Interviewer: The target is a DUF2147 domain-containing protein from Acinetobacter: MFAQDNTDVWQHIDEKSGNTQATIEIWKESNNTYLGPVMDLIKQPDYSPPPNCLNYPTPYTNKPLLGMAVLNGLKSVEGTSSYNQDRVIDPLNGQIYDAKMKLNPSGKCLSLRTYIGASILGRSQIWGSIQ

The starting minibinder is: SNEQARLYFLIIAPTLKDLKAVLSEKEYKEIVEAAYAFFMEKDREGYEKFLKLLRLARKKAKKEGKKDVLDLIDWHIDVFTEDGDESFEAFTNN

Designer: All structures and outcomes here are computed predictions, not experimental measurements.

Interviewer: Would you expect the binder mutations Phe80 to Val and Phe91 to Ile to help engagement?

Designer: No, they should greatly hinder it. Phe80 in helix 4 and Phe91 in helix 5 both rest against target Ile126. The variant has no reliable docking, perhaps because smaller side chains cover that patch poorly.

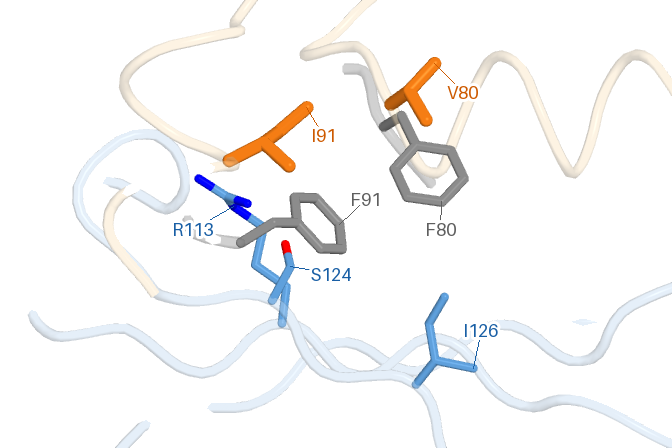
Phe80 to Val and Phe91 to Ile near target Ser124 and Ile126, with old side chains gray, new ones orange and target residues blue. Each close-up shows one of several predicted models, with close polar atoms joined by dashes; the description keeps to bonds found in a majority of the models.

Interviewer: Does Glu3 to Tyr with Thr15 to Pro weaken or strengthen association?

Designer: It is predicted to weaken it. Glu3's possible repulsion from target Asp46 goes, but the binder's placement becomes uncertain. Thr15 only grazes the target, so proline may act by distorting helix 1.

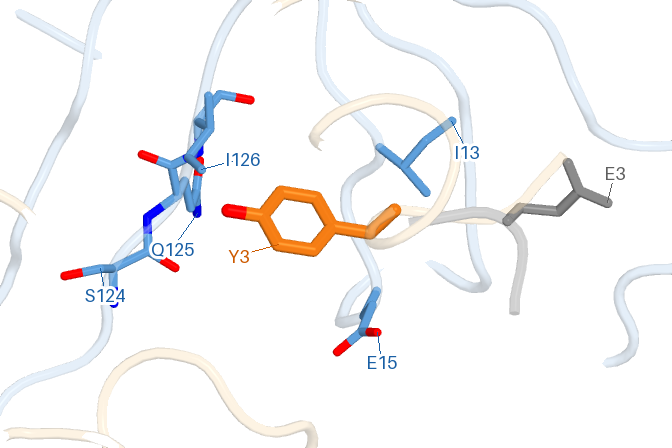
Glu3 to Tyr, overlaid on the earlier pose, with target Ile13 and Glu15.

Interviewer: What is the net effect of Trp75 to Phe?

Designer: A large predicted loss in binding. From helix 4, Trp75 hydrogen-bonds to target Lys102's backbone and lies across residues 102 to 105 and Cys109. Phenylalanine is smaller and lacks the ring NH, which may explain why no convincing complex emerges.

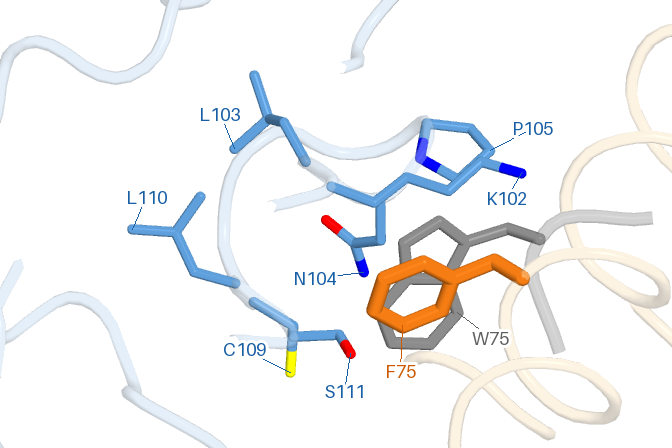
Trp75 to Phe with target Lys102, Pro105 and Cys109.

Interviewer: Briefly, what should Leu7 to Lys with Val79 to Asn do?

Designer: They are expected to diminish binding sharply. Leu7 in helix 1 contacts target His12 and Ile13, while Val79 in helix 4 meets target Ser111. Polar replacements may suit this packing poorly, and docking becomes unreliable.

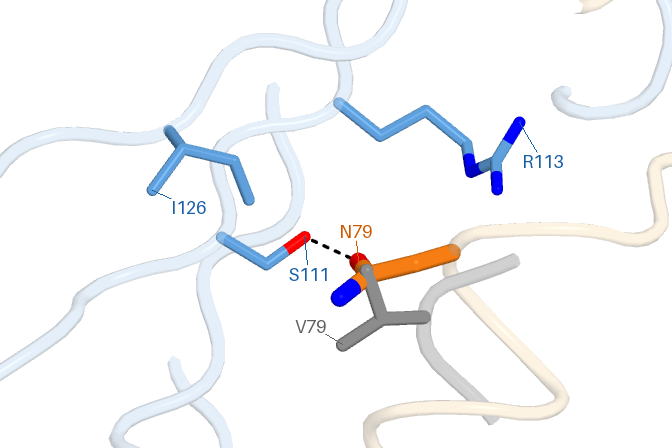
Val79 to Asn with target Ser111, Arg113 and Ile126.

Interviewer: Should I expect Phe91 to Ser to boost binding?

Designer: No, expect a steep decline. This mutation alone leaves no dependable pose, suggesting that the ring's cover over target Ser124 and Ile126 matters.

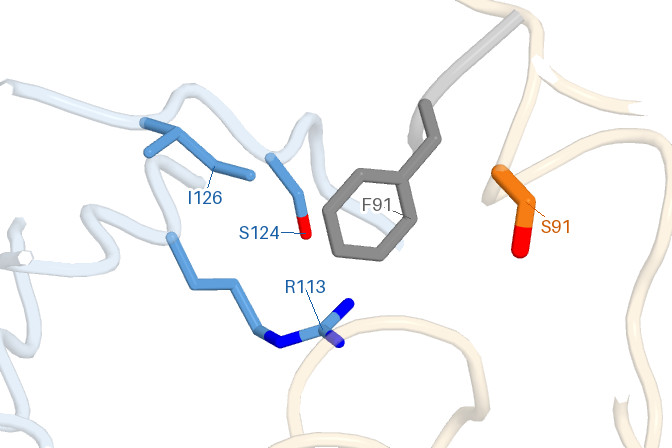
Phe91 to Ser with target Arg113, Ser124 and Ile126.

Interviewer: Does Tyr8 to Asn weaken the interaction?

Designer: No, the modelled interaction tightens, and this becomes the template for further mutations. In helix 1, Tyr8 hydrogen-bonds to target Ser124's backbone; Asn8 bonds to Ile126's backbone instead. The short amide may fit this strand better.

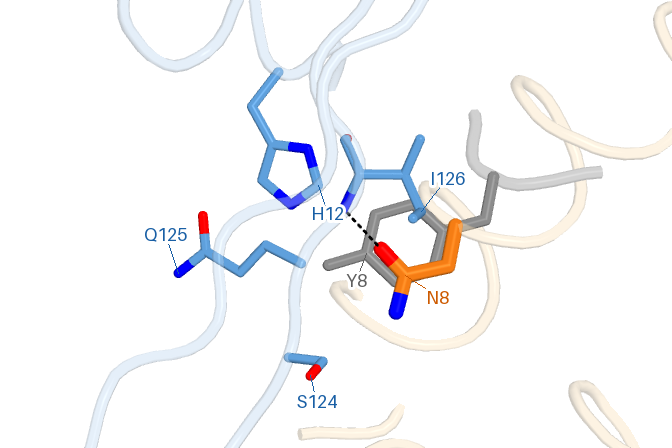
Tyr8 to Asn with target Ser124, Gln125 and Ile126.

Interviewer: Would you expect Asn8 to Phe with Glu82 to Asn to help?

Designer: No, engagement should suffer badly. Phenylalanine cannot make Asn8's hydrogen bond, and a neutral loop residue cannot keep Glu82's salt bridges to target Lys100 and Arg113. Either loss could explain the uncertain placement.

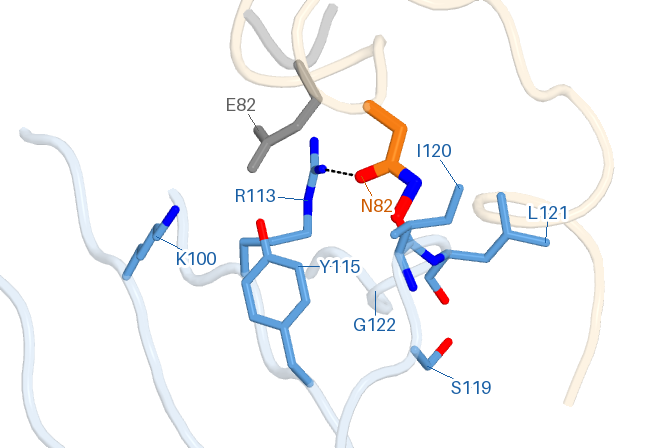
Glu82 to Asn with target Lys100, Arg113 and Ser119.

Interviewer: Does Asp71 to Phe weaken or strengthen association?

Designer: It weakens the predicted association. The new ring in helix 4 leans on target Pro105, which aspartate only skims. However, binder Glu82 and Ser87 lose hydrogen bonds to target Ser119 and Arg113, possibly outweighing that packing and new salt bridges elsewhere.

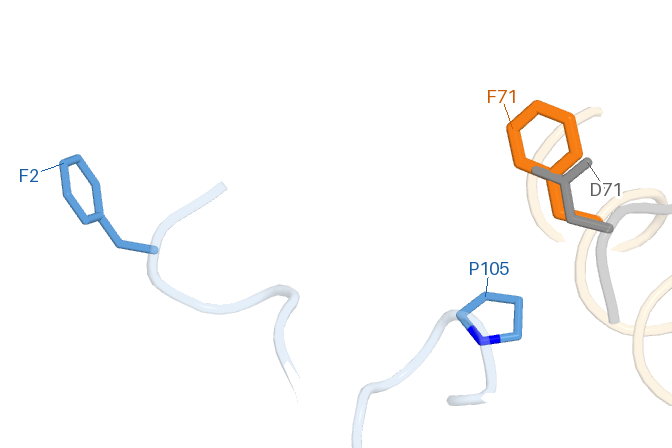
Asp71 to Phe with target Phe2 and Pro105.

Interviewer: What is the net effect of Asn94 to Gln?

Designer: Essentially none is predicted. Either amide at the binder's tail merely brushes target Arg123, and losing neighbouring Asn93's backbone hydrogen bond to that arginine seems to cost little.

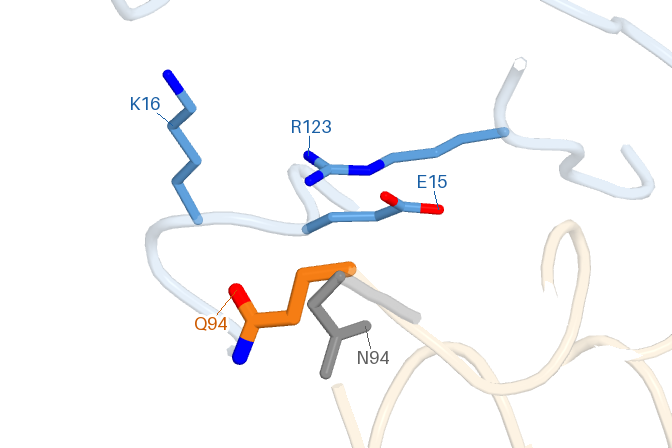
Asn94 to Gln with target Glu15 and Arg123.

Interviewer: In short, what do you expect from Arg6 to Asp with Asn8 to Tyr?

Designer: Much weaker predicted binding. The binder shifts, Asn8's bond to target Ile126 disappears, and neither new helix 1 residue holds a steady contact. Tyr8 does reach the target in the starting design, so Asp6 may contribute indirectly.

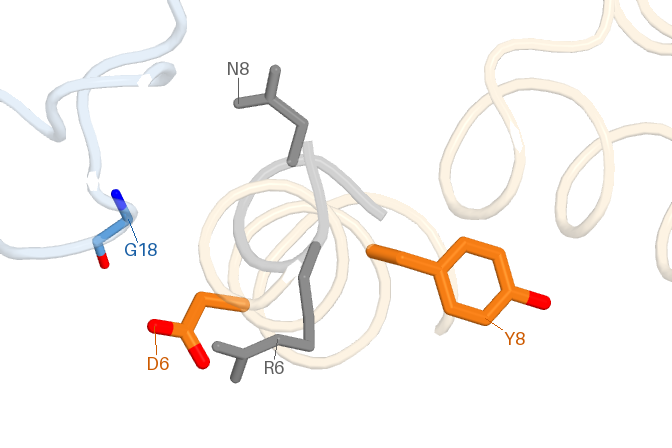
Arg6 to Asp and Asn8 to Tyr with target Gly18, the old binder overlaid on the new pose.

Interviewer: Should I expect a boost from Ala90 to Leu with Phe91 to His?

Designer: No, expect a large decline. In helix 5, Leu90 keeps the backbone bond to target Ser124 and reaches target Ile120 through Gly122, but His91 loses the packing against target Ile126. As with serine, losing phenylalanine's nonpolar face is a plausible cause.

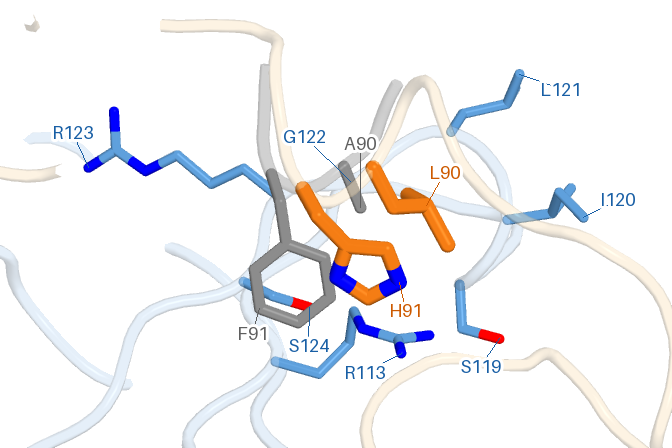
Ala90 to Leu and Phe91 to His with target Arg113, Ile120 and Ser124.

Interviewer: Does Leu7 to Lys with Ile12 to Arg weaken the interaction?

Designer: Yes, severely, in the prediction. Lys7 gives up target Ile13, while Arg12, also in helix 1, trades target Ile126 for Ile13 and a salt bridge with Glu15. The binder shifts and Asn8 leaves Ile126, losses the new bridge apparently cannot repay.

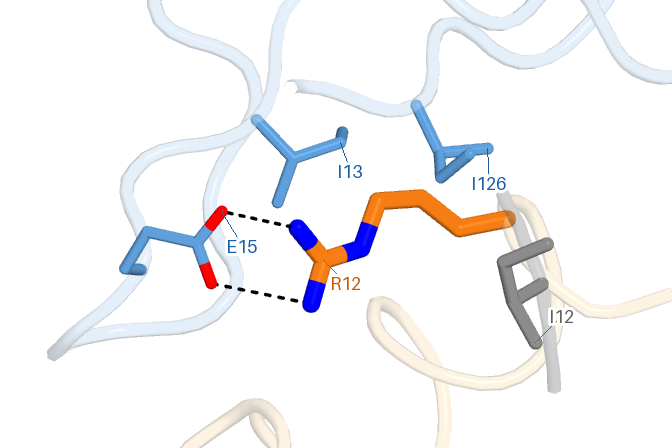
Ile12 to Arg with target Ile13, Glu15 and Ile126, the old binder overlaid on the new pose.

Interviewer: Would you expect Gln4 to Arg to help engagement?

Designer: Yes, it should help, and this design becomes the template. Arg4 in helix 1 keeps glutamine's contact with target Gln125, adding a salt bridge to Glu15 and a hydrogen bond to Ser124's backbone. Its reach and charge seem to outweigh repulsion from target Arg123.

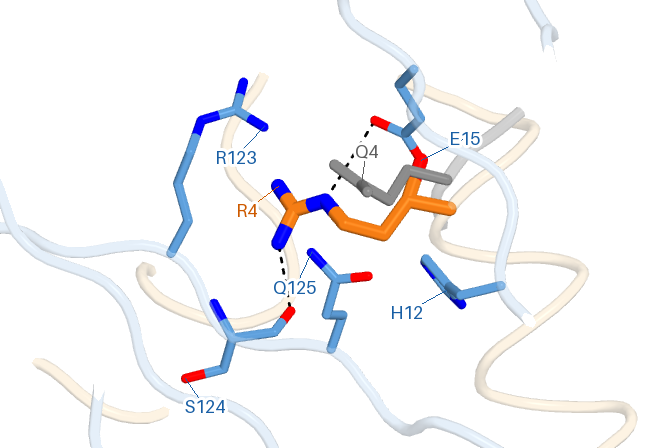
Gln4 to Arg with target Glu15, Arg123 and Ser124.

Interviewer: Does Ala5 to Gln with Leu72 to Glu weaken or strengthen association?

Designer: It is predicted to strengthen it, so both enter the template. Position 5 in helix 1 makes no lasting contact either way. In helix 4, Leu72 hardly reaches the target, whereas Glu72 meets Pro105 and hydrogen-bonds to Asn104 and Ser106's backbone. A carboxylate plausibly suits this polar target loop, though neither mutation is tested alone.

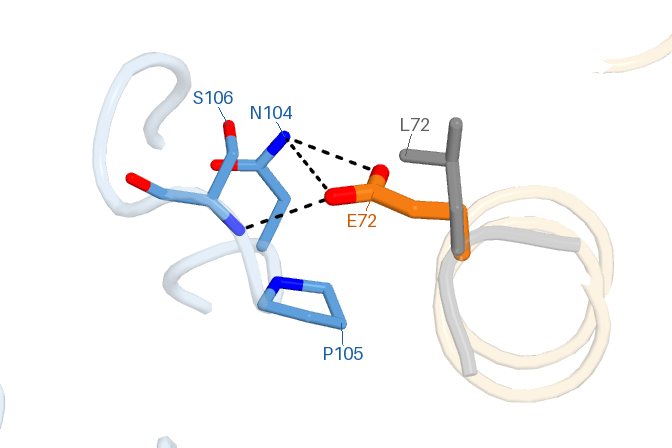
Leu72 to Glu with target Asn104, Pro105 and Ser106.

Interviewer: What is the net effect of Arg4 to Met?

Designer: A net loss in computed binding. Methionine lies against target Ile13, Glu15 and Gln125, but offers neither a positive charge near Glu15 nor arginine's hydrogen bond to Ser124. Packing alone appears to be a poorer fit here.

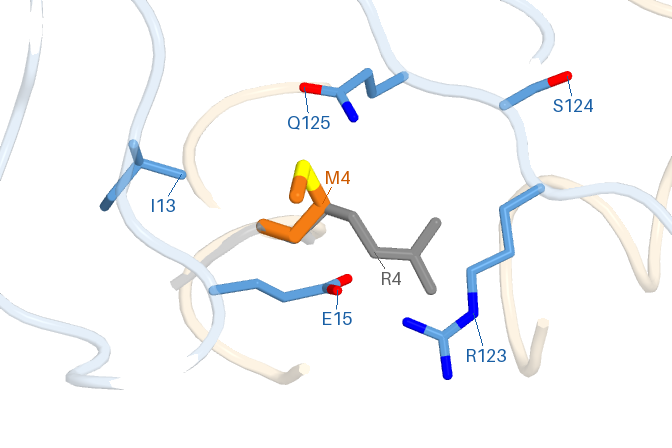
Arg4 to Met with target Ile13, Glu15 and Gln125.

Interviewer: Briefly, what should Asn93 to Phe do?

Designer: It is expected to leave binding about the same, so the template stays. This tail residue exchanges a hydrogen bond to target Gly122's backbone for packing against Glu15 and Arg123. Binder Arg4 loses both its Ser124 bond and its unfavorable closeness to Arg123, so the changes may cancel.

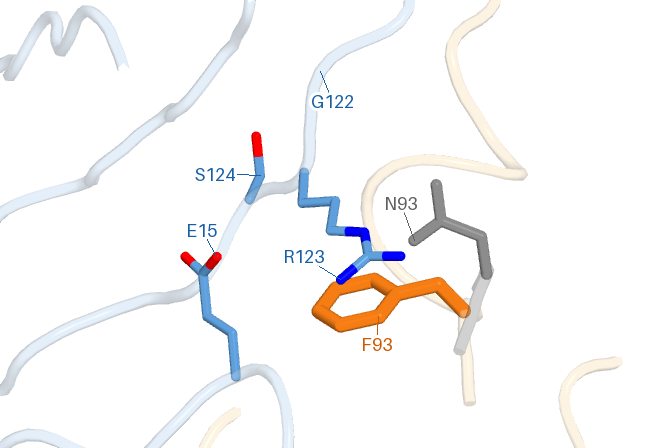
Asn93 to Phe with target Glu15, Gly122 and Arg123.

Interviewer: Should I expect Trp75 to Thr with Asp83 to Gln to boost binding?

Designer: No, expect a sharp drop. No trustworthy pose remains. Loop residue Asp83 scarcely meets target Lys100, so losing tryptophan's broad packing and hydrogen bond is the likelier cause, consistent with Trp75 to Phe.

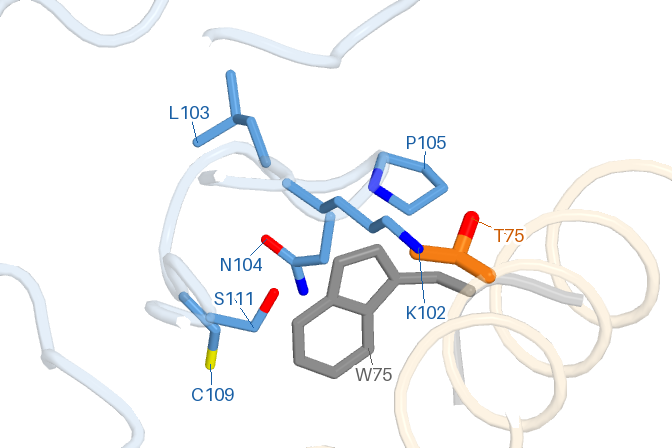
Trp75 to Thr, overlaid on the earlier pose, with target Lys102, Pro105 and Cys109.

Interviewer: Which design is best overall?

Designer: The one carrying Gln4 to Arg, Ala5 to Gln, Tyr8 to Asn and Leu72 to Glu, with a confidently modelled interface and far better predicted binding than the start: SNERQRLNFLIIAPTLKDLKAVLSEKEYKEIVEAAYAFFMEKDREGYEKFLKLLRLARKKAKKEGKKDVLDEIDWHIDVFTEDGDESFEAFTNN

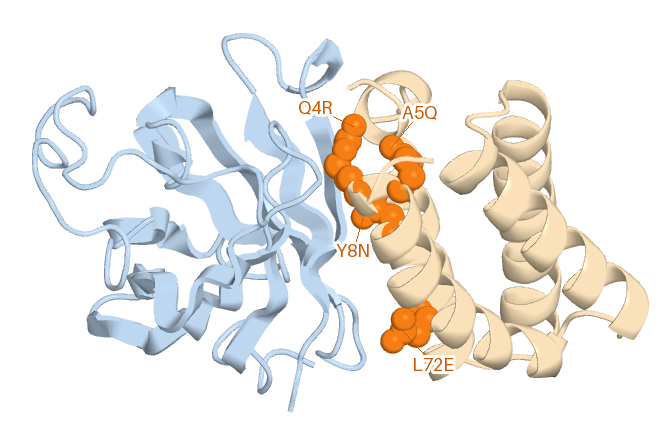
The final complex, target pale blue and binder pale orange, with mutated side chains as orange spheres.

Interviewer: What does this target want from a binder?

Designer: The predictions favor nonpolar cover over target Ile126, supplied by binder Ile11, Ile12 and Phe91, together with side chains that hydrogen-bond to the target's backbone: a short amide at 8, a broad tryptophan at 75, and arginine at 4, near target Glu15. Single mutations support positions 4, 8, 75 and 91.

With less certainty, they favor hydrophobic residues at binder positions 7, 79 and 80, and glutamates at 72 and 82, facing the target's Asn104 loop and its basic patch around Lys100, respectively. They argue against shrinking Trp75 or Phe91, placing phenylalanine at 71 and, from paired mutations only, putting positive charges at 7 and 12 or proline into helix 1.